User: A tyrosine on the target's surface meets both helices of a designed minibinder. It belongs to ribosomal RNA large subunit methyltransferase H from Eubacteriales.

The target sequence is: MRIEILCVGKMKDGYFKAAQKEYLKRLSAFGKVDVVEIPDAPIPDHASEKECIEILRKEGEKLLAGMKKDTYFILLDVKGKDMDSVEFSETIKSLMVSGQSHLTFAIGGSLGVSQEVRNKAHLRLSLSSMTFTHNMTRVILLEQVYRAFSIINNRTYHK

The starting binder is: MPLSEEEIEMLEFIRFLLFKLDEYIREYNYYKKNKKGKPEAREVASNIRMIIRMLRFVLEKLR

Predicted complex (target, then binder):
Amino acid sequence: MRIEILCVGKMKDGYFKAAQKEYLKRLSAFGKVDVVEIPDAPIPDHASEKECIEILRKEGEKLLAGMKKDTYFILLDVKGKDMDSVEFSETIKSLMVSGQSHLTFAIGGSLGVSQEVRNKAHLRLSLSSMTFTHNMTRVILLEQVYRAFSIINNRTYHK
Amino acid sequence: MPLSEEEIEMLEFIRFLLFKLDEYIREYNYYKKNKKGKPEAREVASNIRMIIRMLRFVLEKLR
Repeated sequence: MRIEILCVGKMKDGYFKAAQKEYLKRLSAFGKVDVVEIPDAPIPDHASEKECIEILRKEGEKLLAGMKKDTYFILLDVKGKDMDSVEFSETIKSLMVSGQSHLTFAIGGSLGVSQEVRNKAHLRLSLSSMTFTHNMTRVILLEQVYRAFSIINNRTYHK
Repeated sequence: MPLSEEEIEMLEFIRFLLFKLDEYIREYNYYKKNKKGKPEAREVASNIRMIIRMLRFVLEKLR
């Protein structure tokens, strides 16, 4: 199975990059996992509602254009479905068994995502304890995917 | 003096790492008690070392 994590914005801090690298290394034991950074749009100081909508539209176009045609698209969304690690692992395993070969996770920018992106998602996932920071969301997602594959392969105590 | 957004994010990352460290320590103890869990205990030990490295790195940026 191939997994792509599409992120609006660039991770700049060395300690976050190190965490990403460590989890990607561990994930490589289970399959091909890549992080793809999509350029974010600058947000003007005191941006109007109209300006925010246009930023979201442009970011959404880039996100959707970056997705493989036959991917299963999972959007990180605070209002999405709340899953524990066992439920998440079972969801991924079910997709694998059904013949799905490609997953895409998307993390929006600081303004979130457009309604078009939300409408295109096959699953909207809540990590529930998210603090809305882009770097934290990415690291937490990588850890949760690692835990899910560890559970699928009977490697992690998860009582 | 309020914390910057970067400082808040850094402290949240430290809290996440401490939470994961606690989880991995509990997992390590579980697998050490189980005779068949020895390979899993080694993997969890690797995760504990990873968390310690990450903590060291982020702590160098604190202050």

How do they fit together?

Expert: That tyrosine is the target's Tyr15. The binder's first helix runs from there across target Met136 toward Glu143 and Arg147, while its second lies along target Ala19, Glu22, Tyr23 and Arg26. Every structure and outcome here is a computational prediction, with no laboratory measurement behind it. Each step swaps binder residues in the reference, meaning the best design so far.

User: What does Lys20Ser do?

Expert: It is expected to reduce affinity. Lys20, in the first helix, forms a salt bridge with target Glu143, although it lies near the like-charged Arg147. Short, neutral serine only grazes Glu143, and the binder also loses packing against target Tyr157. The missing charge pair probably matters.

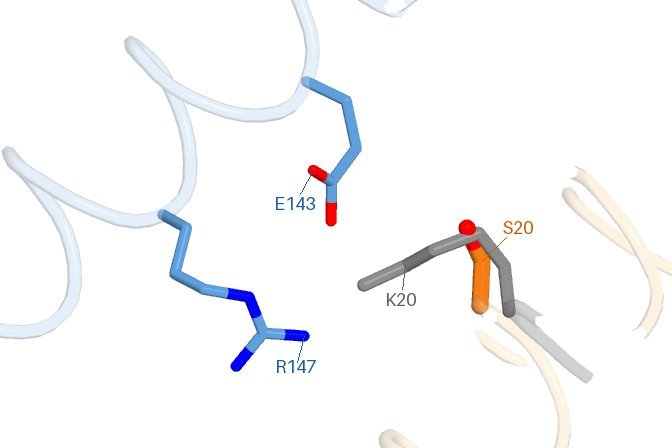
Lys20Ser beside target Glu143 and Arg147, with the old side chain gray, the new one orange and target residues blue. Dashes in these pictures mark polar contacts in a single prediction; a bond that most other predictions lack is treated as absent in the text.

User: And Phe13Tyr + Met50Tyr + Phe57Leu + Val58Thr?

Expert: The predicted effect is strongly negative, and no reliable binding arrangement emerges. In the reference, Phe13 nestles among target Tyr15, Phe16, Ala19 and Met136. On the second helix, Met50 rests on target Glu22, Tyr23 and Arg26, while Phe57 and Val58 cover target Tyr15. Added hydroxyls or bulk may disrupt this packing, but no swap can be singled out.

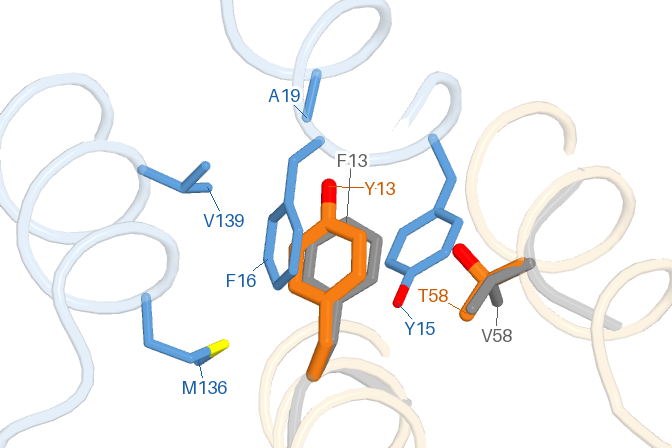
Phe13Tyr and Val58Thr overlaid on the reference pose, near target Tyr15, Phe16 and Met136.

User: What about Phe16Trp?

Expert: This swap is expected to enhance affinity. The binder's Phe16, midway along the first helix, sits against target Met136, Val139, Ile140 and Glu143. Tryptophan keeps those neighbors and reaches target Tyr23, suggesting that its larger ring fills this mostly hydrophobic patch better. Binder Glu23 also gains a salt bridge to target Arg147, while Phe13 slips off target Ala19. The reference now carries Trp16.

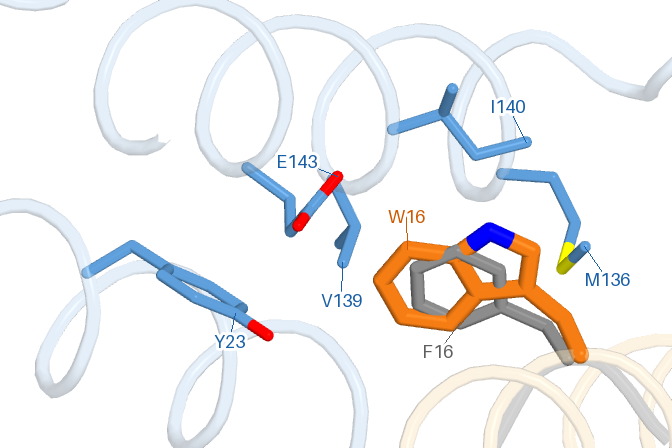
Phe16Trp among target Tyr23, Met136, Val139, Ile140 and Glu143.

User: How does Glu9Trp + Phe13Gln + Tyr24Lys + Glu27Leu fare?

Expert: It is predicted to be severely damaging, with no dependable placement on the target. These first-helix swaps remove Glu9's hydrogen bonds to target Thr133 and Asn135, Phe13's aromatic packing, and Glu27's salt bridge to target Arg147. They also replace the lightly touching Tyr24. Any of these could contribute.

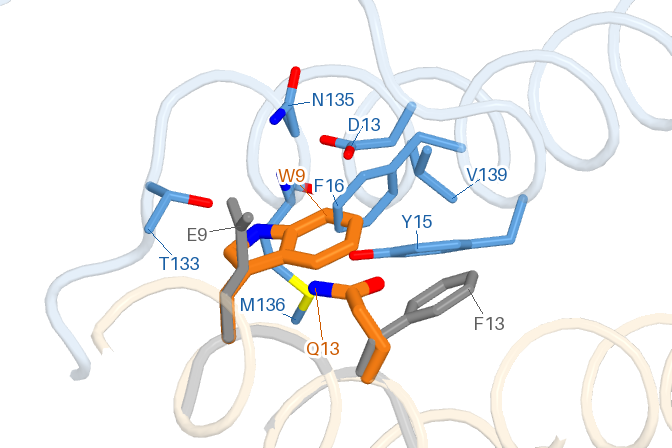
Glu9Trp and Phe13Gln superimposed on the reference pose, with target Tyr15, Thr133, Asn135 and Met136.

User: And Tyr24His alone?

Expert: A large drop in affinity is expected. Tyr24 only brushes target Tyr23, Glu143, Tyr146 and Arg147, and histidine makes no lasting contact. Such light contacts do not explain so large an effect.

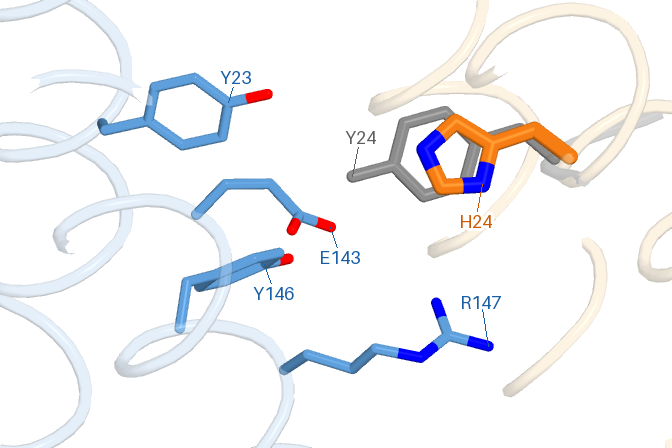
Tyr24His near target Tyr23, Glu143, Tyr146 and Arg147.

User: What happens with Glu9Ile?

Expert: The predicted effect is negative. Isoleucine, early in the first helix, still packs against target Phe16 and Thr133, but cannot make glutamate's hydrogen bonds to Thr133 and Asn135. Those bonds seem to be worth more than relief from the nearby negative charge of target Asp13.

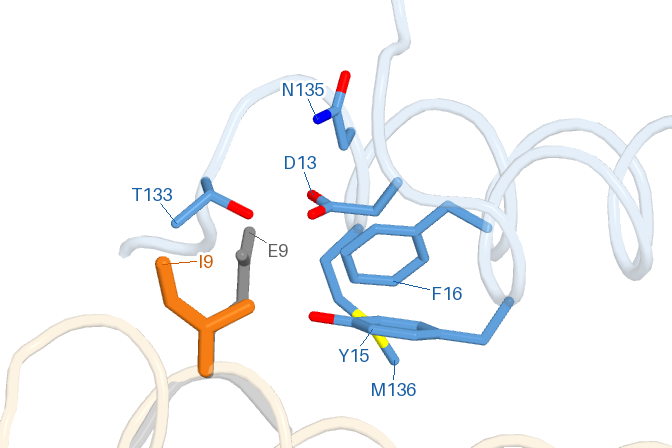
Glu9Ile with target Asp13, Phe16, Thr133 and Asn135.

User: How about Lys20Tyr + Glu43Ile + Met50Asn + Arg53Glu?

Expert: Affinity is expected to fall sharply, and the binder finds no convincing pose. The swaps remove salt bridges from Lys20 to target Glu143, Glu43 to target Arg155, and Arg53 to target Glu22. Asparagine is also shorter and more polar than Met50, so may pack poorly against target Tyr23. The individual costs cannot be separated.

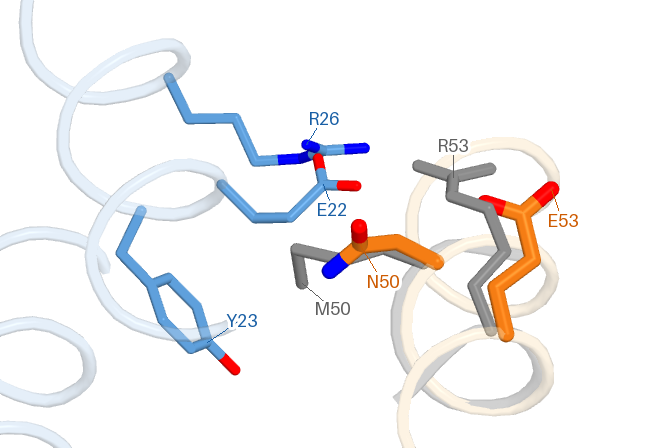
Met50Asn and Arg53Glu laid over the reference pose, beside target Glu22, Tyr23 and Arg26.

User: What of Glu27Asp + Tyr31Phe + Asn47Asp + Arg53Glu?

Expert: These are predicted to be tolerated, with no clear gain. Asp27 keeps the bridge to target Arg147. Phe31 packs on target Thr156 and Tyr157 but loses tyrosine's hydrogen bonds to their backbone. On the second helix, Asp47 retains asparagine's bond to target Tyr146 and adds salt bridges to target Arg26 and Arg155. These may offset the losses as Glu53 lets go of target Glu22 and Glu43 loses its bond to Tyr146. The reference stays.

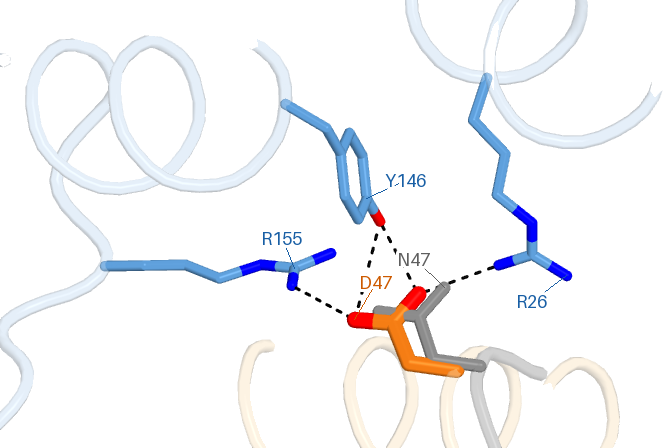
Asn47Asp among target Arg26, Tyr146 and Arg155.

User: And Glu12Trp + Phe13Lys + Lys20Tyr + Ser46Gln?

Expert: The predicted effect is heavily negative, leaving the pose uncertain. Glu12 only skims target Met136, but Lys20 pairs with target Glu143 and Ser46 hydrogen-bonds to target Arg26. Putting a charge in Phe13's hydrophobic surroundings is one plausible cause among several.

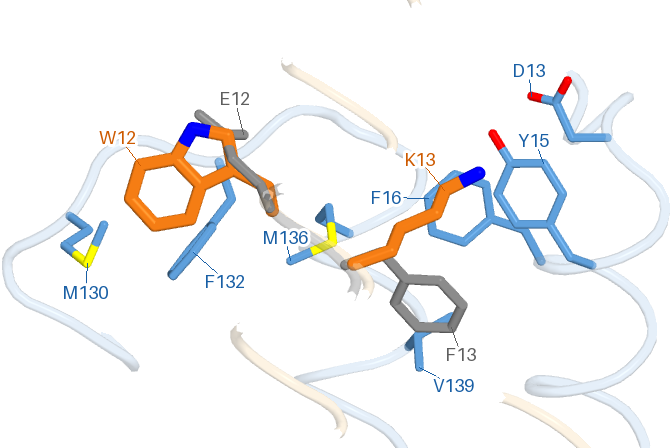
Phe13Lys and Glu12Trp overlaid on the reference pose, near target Tyr15, Phe16 and Met136.

User: What does Glu6Leu + Phe13Ile + Ser46Val + Phe57Tyr give?

Expert: This set is predicted to be very damaging, with no trustworthy pose. Leu6 removes a negative charge near target Asp13, and Tyr57 adds a hydroxyl near target Tyr15. Val46 lacks serine's hydroxyl for bonding to target Arg26, while Ile13 is hydrophobic but has no flat ring. Shape may matter at position 13, though this step cannot establish that.

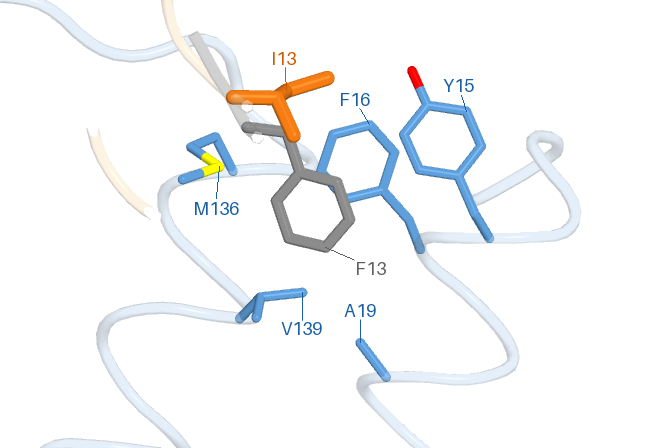
Phe13Ile with target Tyr15, Phe16, Ala19 and Met136.

User: What about Met10Gln?

Expert: Affinity is expected to stay about level, so the reference holds. Glutamine lies against target Tyr15 as methionine does, suggesting that a polar side chain of similar length suffices here. Farther along the first helix, Tyr31 loses its bond to the backbone of target Thr156.

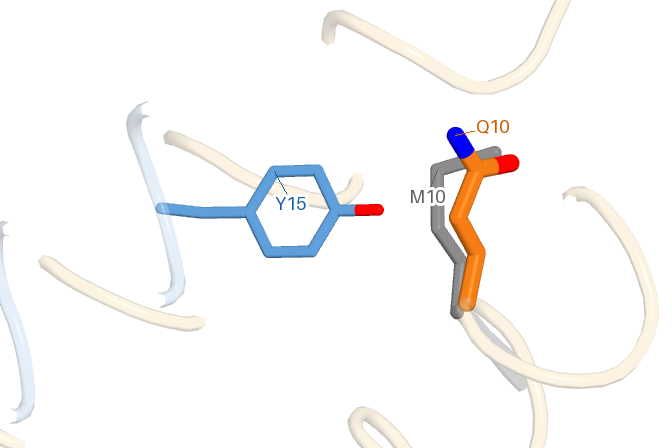
Met10Gln beside target Tyr15.

User: And Glu6Asp?

Expert: The predicted effect is neutral, and the swap is not kept. Glu6, near the binder's amino terminus, sits close to the like-charged target Asp13. The shorter aspartate makes no stable contact, so merely withdrawing the charge seems to achieve little.

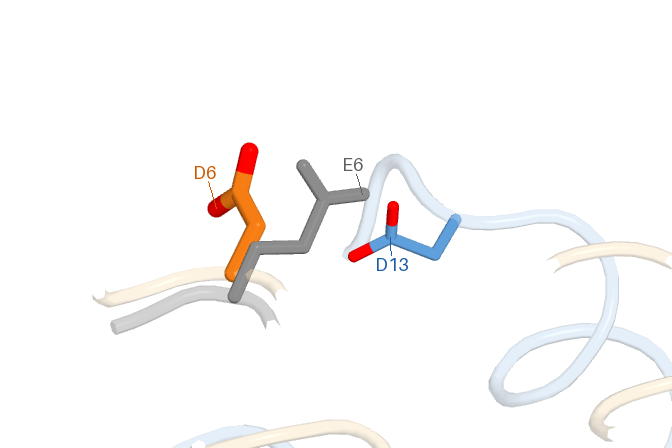
Glu6Asp near target Asp13.

User: What does Phe57Leu do by itself?

Expert: It is predicted to be tolerated, without displacing the reference. Phe57, late in the second helix, covers target Gly14, Tyr15 and Ala18. Leucine retains only Tyr15, so the ring's extra reach appears dispensable.

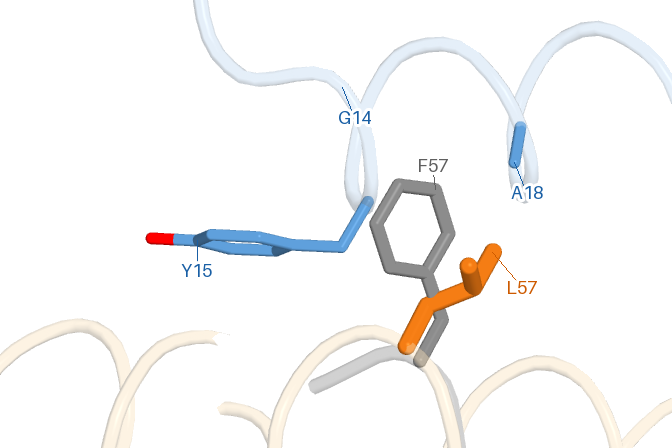
Phe57Leu against target Gly14, Tyr15 and Ala18.

User: And Met10Gln + Glu40Gln + Phe57Ile + Lys61Ala?

Expert: No real change in affinity is expected, and none of these carries forward. Gln10, Ile57 and Ala61 all still touch target Tyr15, which seems to accept varied neighbors. Position 40 stays marginal, grazing target Asn154 but no longer Arg155.

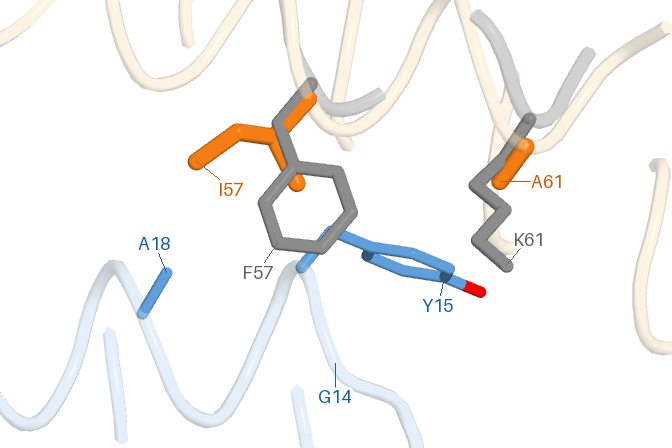
Phe57Ile and Lys61Ala with target Gly14, Tyr15 and Ala18.

User: How does Glu23Gln fare?

Expert: Its predicted effect is negligible, leaving the reference in place. The binder's Glu23 bridges to target Arg147 but lies near the negative Glu143. Glutamine hydrogen-bonds to Arg147 instead, perhaps giving up attraction and repulsion in similar measure.

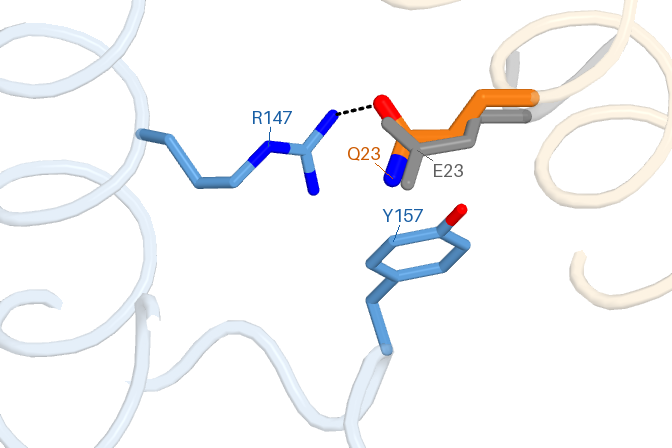
Glu23Gln near target Arg147 and Tyr157.

User: What about Glu12Gln + Lys20Ser + Glu43Arg + Met54Glu?

Expert: A steep loss of affinity is expected, and the binder adopts a different pose. Ser20 loses the pairing with target Glu143. Glu54 bridges to target Arg26, whereas methionine packs on target Ala19, Glu22 and Tyr23. Arg43 leaves target Tyr146 and Arg155 for Asp82, and Gln12 moves to target Tyr15 and Ala18. The new contacts apparently cannot replace the original fit.

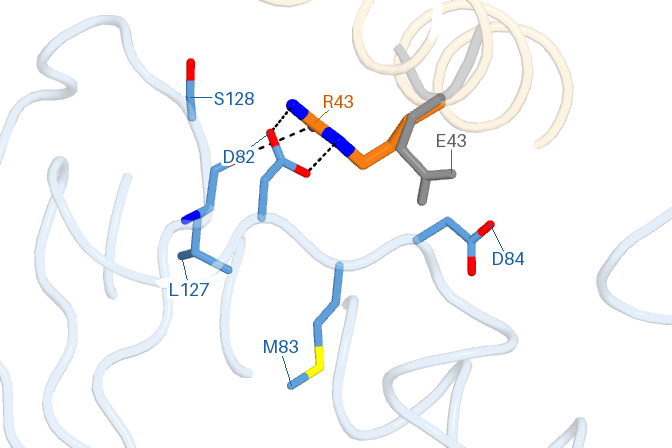
Glu43Arg with the old binder laid onto the new pose, near target Asp82, Asp84 and Leu127.

User: And Phe13Tyr + Arg26Glu + Ile51Arg + Phe57Leu?

Expert: The combination is predicted to be highly damaging, and no credible pose appears. Leu57 is tolerated alone, which points toward the others. The binder's Arg26 and Ile51 merely graze target Tyr157 and Tyr23, respectively. Tyr13 may put a hydroxyl into a snug hydrophobic spot, but the altered charges could also be responsible.

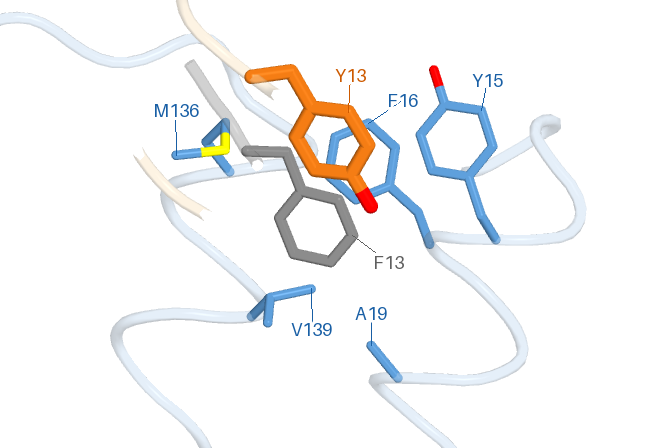
Phe13Tyr superimposed on the reference pose, among target Tyr15, Phe16 and Met136.

User: What does Glu6Lys + Tyr31Phe + Met54Phe + Phe57Ile do?

Expert: This step is predicted to be advantageous, and all its swaps join the reference. Lys6 turns a like-charge encounter with target Asp13 into a salt bridge. Phe54 sets a broad ring on methionine's partners, target Ala19, Glu22 and Tyr23. Ile57 keeps only target Tyr15, and Phe31 trades backbone hydrogen bonds and Tyr157 packing for contact with target Thr156. Binder Glu23 and Glu43 lose their bonds to target Arg147 and Tyr146, respectively. Lys6 and Phe54 are plausible sources of the gain, but neither is tested alone.

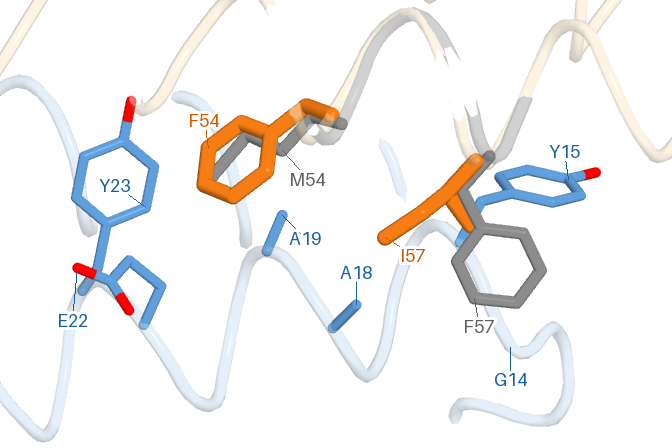
Met54Phe and Phe57Ile beside target Tyr15, Ala19, Glu22 and Tyr23.

User: And Tyr30His?

Expert: Affinity is expected to be essentially unchanged, so the swap is left out. Tyr30, late in the first helix, has no persistent target contact in this reference, and histidine only brushes target Lys159. Lys6 loses some packing against target Asp13, with little apparent consequence.

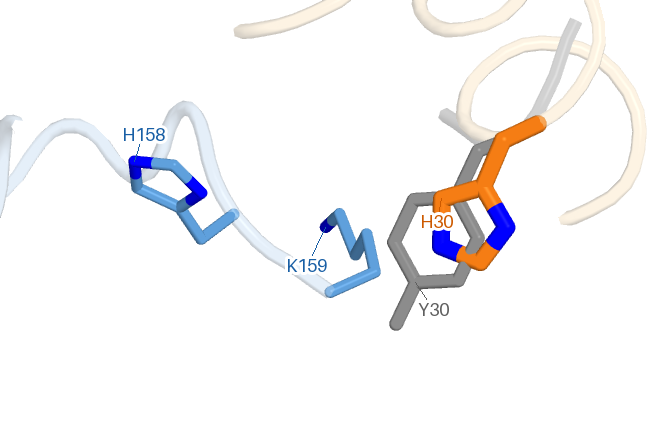
Tyr30His near target His158 and Lys159.

User: Which design comes out best overall?

Expert: The one carrying Glu6Lys + Phe16Trp + Tyr31Phe + Met54Phe + Phe57Ile. It has a confidently modelled interface and is expected to bind more tightly than the start.

Its sequence is: MPLSEKEIEMLEFIRWLLFKLDEYIREYNYFKKNKKGKPEAREVASNIRMIIRFLRIVLEKLR

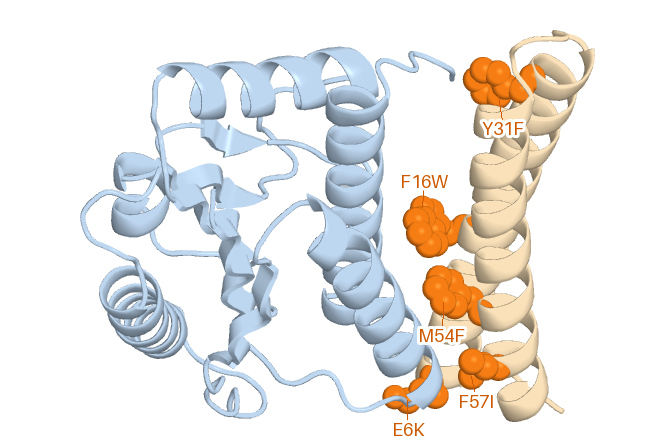
The final complex, with the target pale blue, the binder pale orange and side chains that differ from the start as orange spheres.

User: So what does this target want from a binder?

Expert: The predictions favor a hydrophobic center bordered by matched polar groups. Binder position 16 prefers tryptophan against target Met136, Val139 and Ile140. Phe13, Met50 and Phe54 complete the packing, although their support comes only from combined swaps.

Around them, the predictions favor Glu9 for hydrogen bonds to target Thr133 and Asn135, Lys20 for target Glu143, and possibly Lys6 for target Asp13. Tyr24 is worth keeping, and in the final model it hydrogen-bonds to target Glu143. The best design also retains an acid at 27 for target Arg147 and hydrogen-bonding residues at 46 and 47 for target Arg26. Binder positions 10, 23, 30 and 57 are more forgiving.

The predictions argue against serine at 20, isoleucine at 9 and histidine at 24. They also discourage replacing Phe13 or making the center polar, since every combination that does so is predicted to lose much of its affinity.